Researcher: The target is a peptidase S24/S26A/S26B/S26C domain-containing protein from Bacteroidota.

Target sequence: MLQLLSERENEMYEPLQQPGATSGFPSPAQDYTQKRLHISQLLITDPTNTHYFRARGEELNKFHIRDNNILIVDKSIRLYHGATVICHAEGTWMIREVLLHQQDVLLSDKQNNLINLRHTQTRYTLWGVITWTCHNLHK

Starting binder: NEKLFKRKNKLYRKSEKKKNKKVDKARKKAEKKGKSEETNAEYYKALAKIYKKHRKEAFKLNDKYEELEEKAENQ

Modeller: All the structures and outcomes here are computational predictions, not measurements.

Researcher: Does F5P/K8H strengthen the binder's hold on the target?

Modeller: No, predicted binding gets weaker. In the binder's first helix, F5 lies against target H81, L99, L100 and H101, while K8 meets H81 and hydrogen-bonds to the L100 backbone. Neither replacement keeps a steady contact. Proline removes the aromatic ring and tends to disrupt helices, making it the likelier culprit. The starting design remains the current lead.

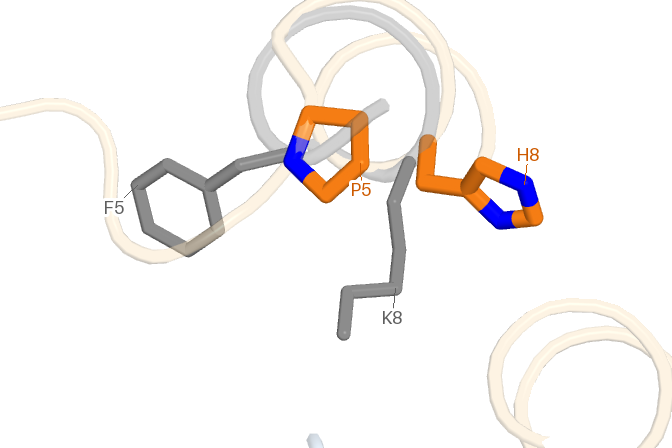
F5P/K8H, with the old binder laid onto the new pose and no target residue near enough to draw; close-ups show old side chains gray, new ones orange and target residues blue. Each close-up shows one of several predicted models, with close polar atoms joined by dashes; the text goes by what most predictions agree on, which may be fewer bonds.

Researcher: Is K8H/Y44L an upgrade?

Modeller: Yes, it's a predicted upgrade, and both substitutions carry forward. Binder H8 keeps the contact with target H81 but loses the backbone bond. In the second helix, Y44 touches target L37, whereas L44 settles against W132 and C134, a hydrophobic patch that plausibly suits leucine. Binder Y12 and E69 also gain hydrogen bonds to the target backbone at G82 and Q102. Neither substitution can take sole credit.

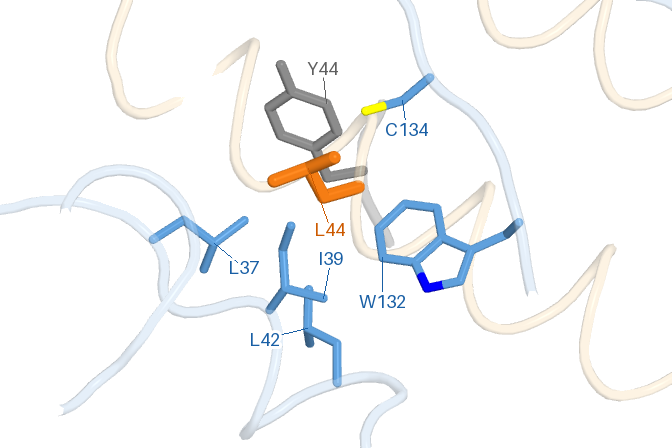
Y44L with target L37, I39, L42, W132 and C134.

Researcher: Imagine the current lead with N1R/E37N. How would its affinity compare?

Modeller: Predicted affinity is lower, so the lead stays. Binder N1, at the chain's tip, grazes target H101 and Q102, and arginine grazes only Q102. Binder E37 brushes target L37, while asparagine has no steady partner. Such faint contacts explain little, though binder E69 also loses its bond to Q102.

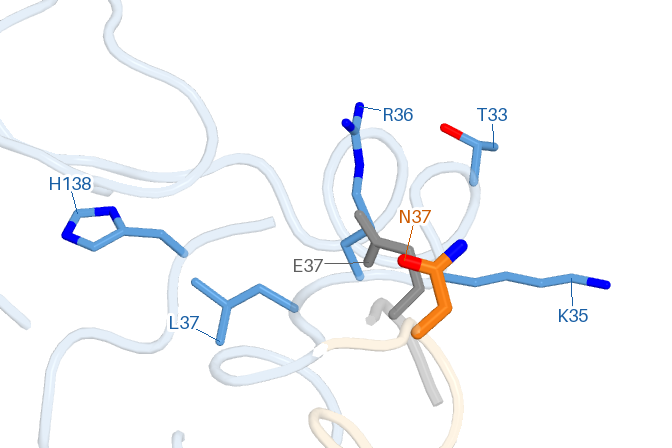
E37N with target T33, K35, R36, L37 and H138.

Researcher: Does N20Q/N62Y tighten binding?

Modeller: No, it is modelled as much weaker. Binder Q20 still meets target H64. But binder N62 rests against target Y80 and hydrogen-bonds to the H81 backbone, and tyrosine trades both for L100, perhaps because it is too large for that spot. Binder D24 and R27 also lose their contacts with target H64 and H135.

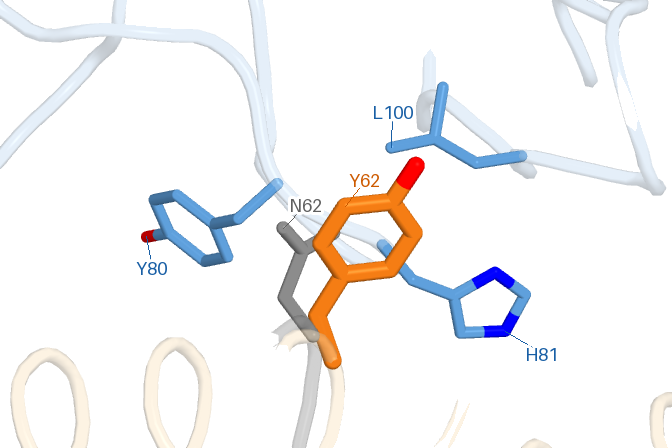
N62Y with target Y80, H81 and L100.

Researcher: Would E37F/F59W improve on the current lead?

Modeller: No, it's a large predicted downgrade. Binder F37 only skims target R36. In the second helix, W59 keeps phenylalanine's contact with target Y80 and adds R78, including a backbone hydrogen bond. That looks attractive locally, but binder N20 and D24 both let go of target H64, a distant loss that may outweigh the gain.

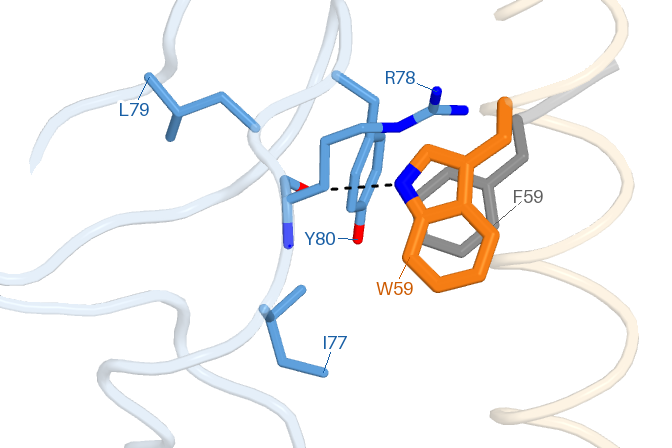
F59W with target I77, R78, L79 and Y80.

Researcher: How would a version with N20F/Y51Q compare?

Modeller: Its computed affinity is lower. Binder F20 hardly reaches target H64, where asparagine sits snugly. Binder Y51 lies against target W132 and hydrogen-bonds to T133; glutamine keeps W132 but bonds to the T131 backbone instead. The pose shifts, breaking binder D24's bond to H64 and binder E16's salt bridge with target K110, so the cost may be spread across the interface.

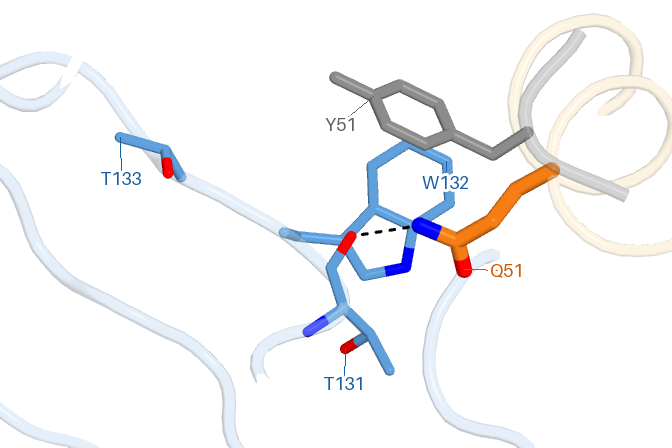
Y51Q with target T131, W132 and T133.

Researcher: Does A41I/N62V strengthen the hold?

Modeller: No, predicted binding stays roughly where it is, and the lead is unchanged. Binder A41 has no steady partner, and isoleucine just brushes target L42. Binder V62 gives up the bond to the target's H81 backbone but keeps Y80 and adds L100. Compact hydrophobic contact may compensate for that bond.

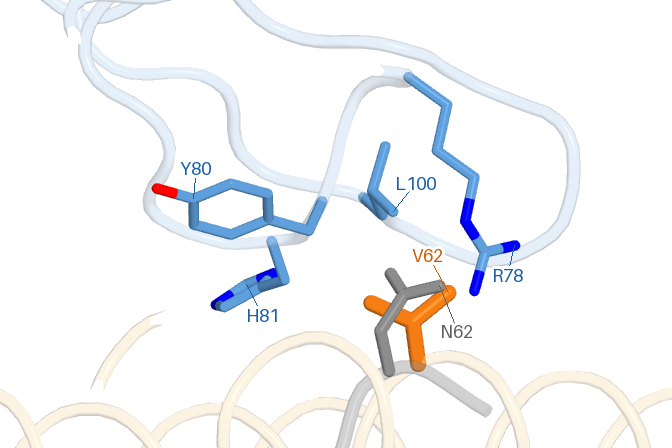
N62V with target R78, Y80, H81 and L100.

Researcher: Is E2Q/Y12F a step up?

Modeller: No, the prediction is a sideways move. Binder position 2 only grazes target H101 either way. Without tyrosine's hydroxyl, binder F12 stays against target G82 but loses the bond to its backbone, along with the H81 contact. Those interactions seem dispensable here, or are offset by new contacts from binder E37 and R55.

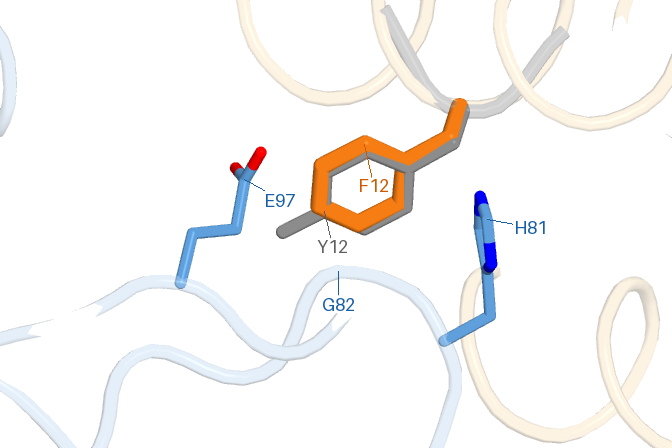
Y12F with target H81, G82 and E97.

Researcher: Suppose the only differences are R27K/Y43M. What happens to affinity?

Modeller: It is predicted to fall sharply. Binder R27, in the first helix, leans on target H135. Binder Y43, in the second, covers target C134, H135 and L137 and hydrogen-bonds to the H135 backbone. Neither replacement holds a steady contact, and the pose shifts. Flexible lysine and methionine probably cannot replace the flat guanidinium and phenol groups on this stretch.

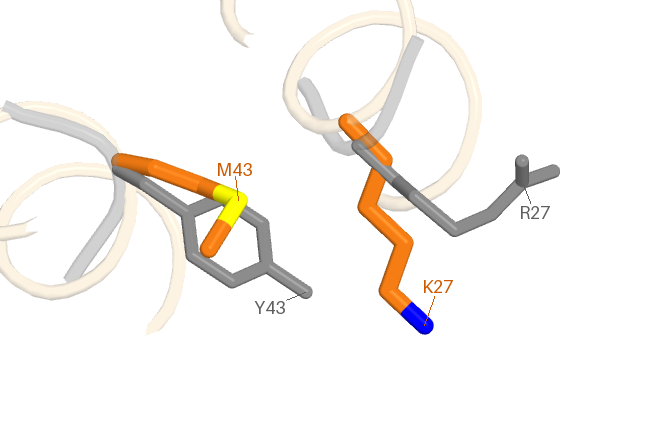
Y43M/R27K, with the old binder laid onto the new pose and no target residue near enough to draw.

Researcher: Does D24N/L44F give a firmer grip?

Modeller: No, modelled binding is far weaker. Binder D24 hydrogen-bonds to target H64, and neutral asparagine loses that contact. Binder F44 keeps target W132 but swaps C134 for I39, while binder N20 and R27 lose their partners. The carboxylate may matter, or leucine may fit better than an aromatic ring; this candidate cannot separate the two.

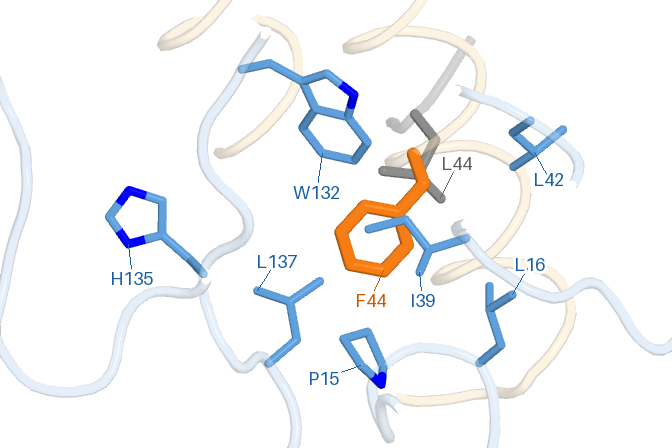
L44F with target P15, L16, I39, L42, W132, H135 and L137.

Researcher: Is Y51H/N62I an upgrade over the current lead?

Modeller: No, it's a predicted downgrade. Binder H51 retains target W132 but not the bond to T133. Binder I62 retains target Y80 but not the bond to the H81 backbone, and it lacks valine's contact with L100. Both candidates that replace Y51 fare worse, which suggests its ring and hydroxyl are useful, though each carries another substitution.

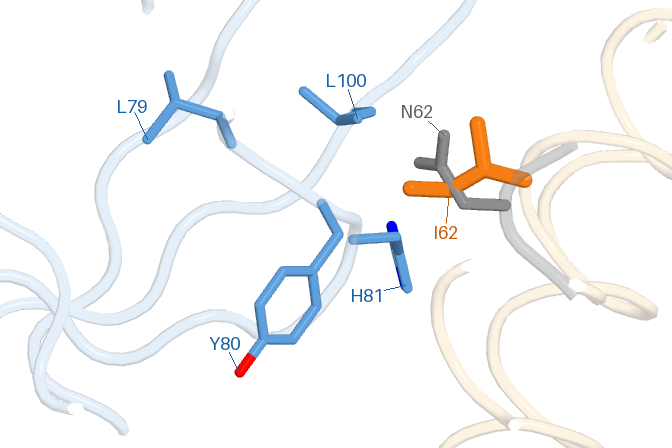
N62I with target L79, Y80, H81 and L100.

Researcher: Picture the lead with E2L/E16W. Where does affinity land?

Modeller: Predicted affinity is comparable, and the lead stays. Binder L2, like glutamate, only skims target H101. Binder E16 forms a salt bridge with target K110 but also sits near negatively charged E97. Tryptophan removes both attraction and repulsion and lies against target F63 and H64, apparently an even trade.

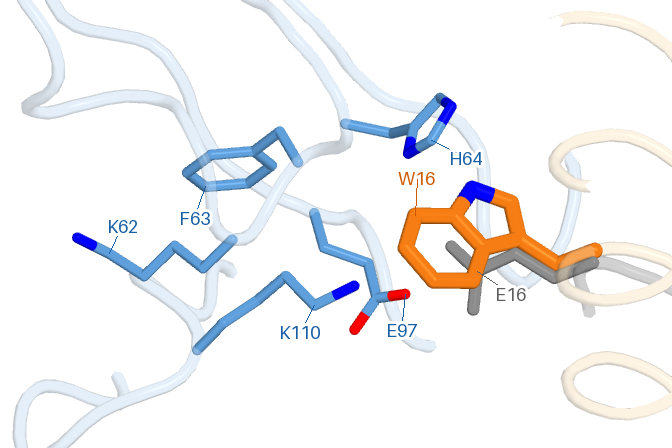
E16W with target K62, F63, H64, E97 and K110.

Researcher: Does R27Y/N62T strengthen binding?

Modeller: Yes, predicted binding is stronger, and this candidate becomes the current lead. Binder Y27 keeps target H135 and extends to L137, which binder N40 now contacts too. Binder T62 preserves both the Y80 contact and the bond to the target's H81 backbone. A broad ring plausibly suits the histidine and leucine, while threonine combines valine's compact shape with a polar group. Their separate contributions are unknown.

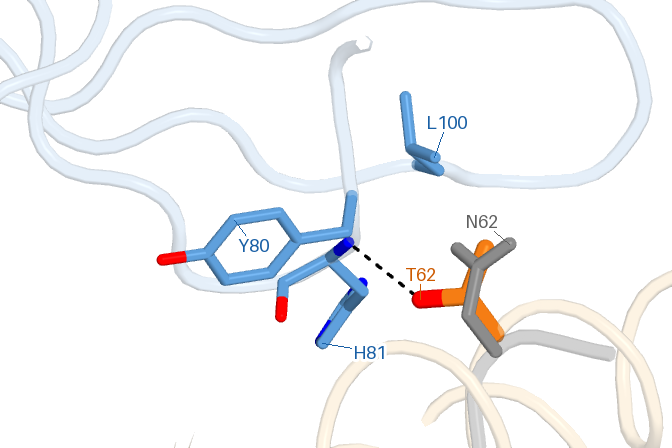
N62T with target Y80, H81 and L100.

Researcher: Would A58L/F59Q be an improvement on that?

Modeller: No, it's computed as a sideways move, so neither is kept. Binder L58 adds target G82 to alanine's contact with Y80. In this lead, binder F59 touches both target R78 and Y80, and glutamine keeps only Y80. Binder Y12 switches its hydrogen bond to target E97, while binder R13 loses its salt bridge there. Gains and losses seem to cancel.

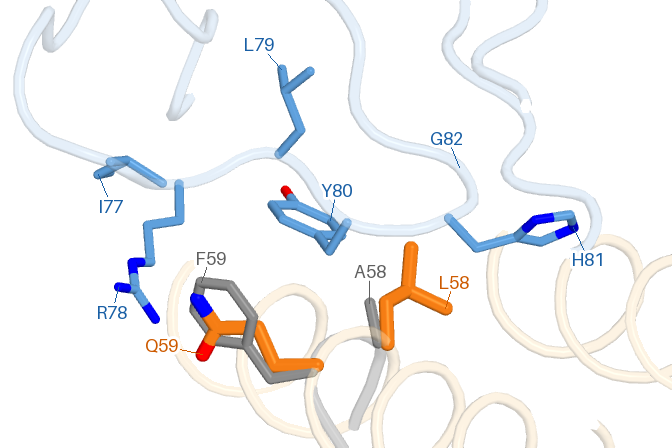
F59Q/A58L with target I77, R78, L79, Y80, H81 and G82.

Researcher: Imagine N1E/N20S instead. How does it compare?

Modeller: Expected affinity is much lower. Binder E1 merely grazes target Q102, and binder S20 loses asparagine's contact with target H64, perhaps because serine is too short. The pose shifts and binder E16's salt bridge with target K110 goes. Glutamine, phenylalanine and serine at position 20 all appear in poorer candidates, though never alone.

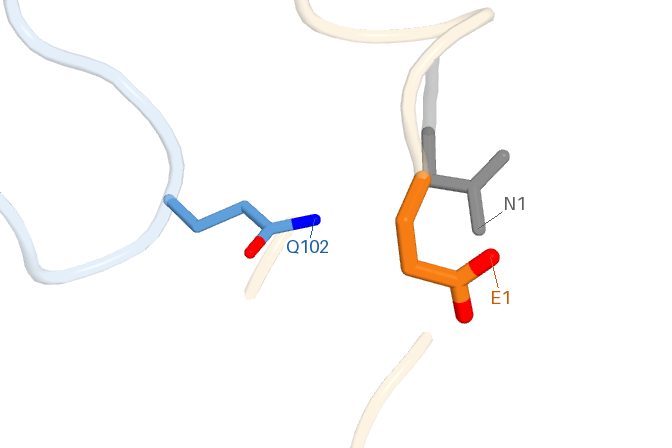
N1E with target Q102.

Researcher: Does E37M/F59M make the binder hold more tightly?

Modeller: No, predicted binding stays about the same. In the current lead, binder E37 forms a salt bridge with target R36, which uncharged methionine loses. Binder M59 keeps phenylalanine's contacts with target R78 and Y80, so an aromatic ring seems optional there. Binder E2 gains a hydrogen bond to target H101, possibly offsetting the lost bridge.

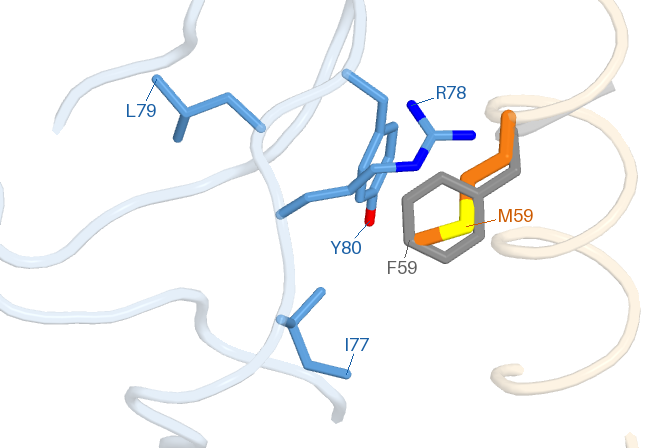
F59M with target I77, R78, L79 and Y80.

Researcher: Which design comes out best overall?

Modeller: The one carrying K8H/R27Y/Y44L/N62T. It is predicted to bind far better than the start, and its modelled interface is confident.

Final binder: NEKLFKRHNKLYRKSEKKKNKKVDKAYKKAEKKGKSEETNAEYLKALAKIYKKHRKEAFKLTDKYEELEEKAENQ

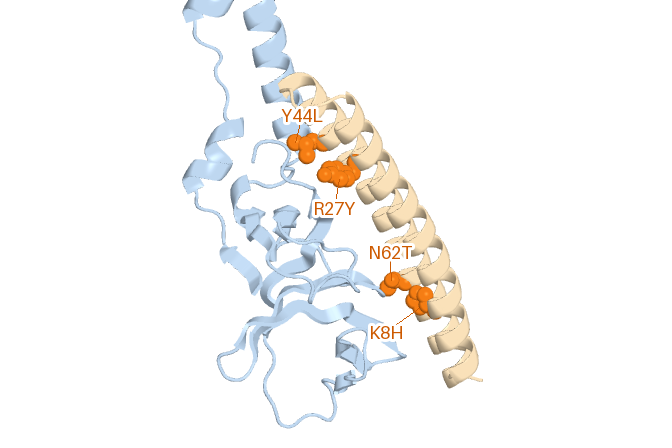
The whole final complex, with the target pale blue, the binder pale orange and side chains that differ from the start as orange spheres.

Researcher: What does this target want from a binder?

Modeller: The predictions favor hydrophobic and aromatic cover along the target's W132 to L137 stretch: leucine at binder 44 and 47, and tyrosine at 27, 43 and 51, the last two also making hydrogen bonds. Around target Y80 and H81, they favor phenylalanine at binder 5, reaching to L99 through H101, and a compact residue at 62, with threonine keeping the backbone bond. At target H64 they favor binder N20 and D24; every candidate that loses the D24 bond fares worse.

Binder positions 2, 12, 16 and 58 look more tolerant, and 59 accepts methionine or glutamine. The predictions argue against proline at 5, bulky rings at 44 or 62, replacing Y43 or Y51, and gaining a local contact at the expense of H64. Because the substitutions come in pairs, each of these preferences is an inference.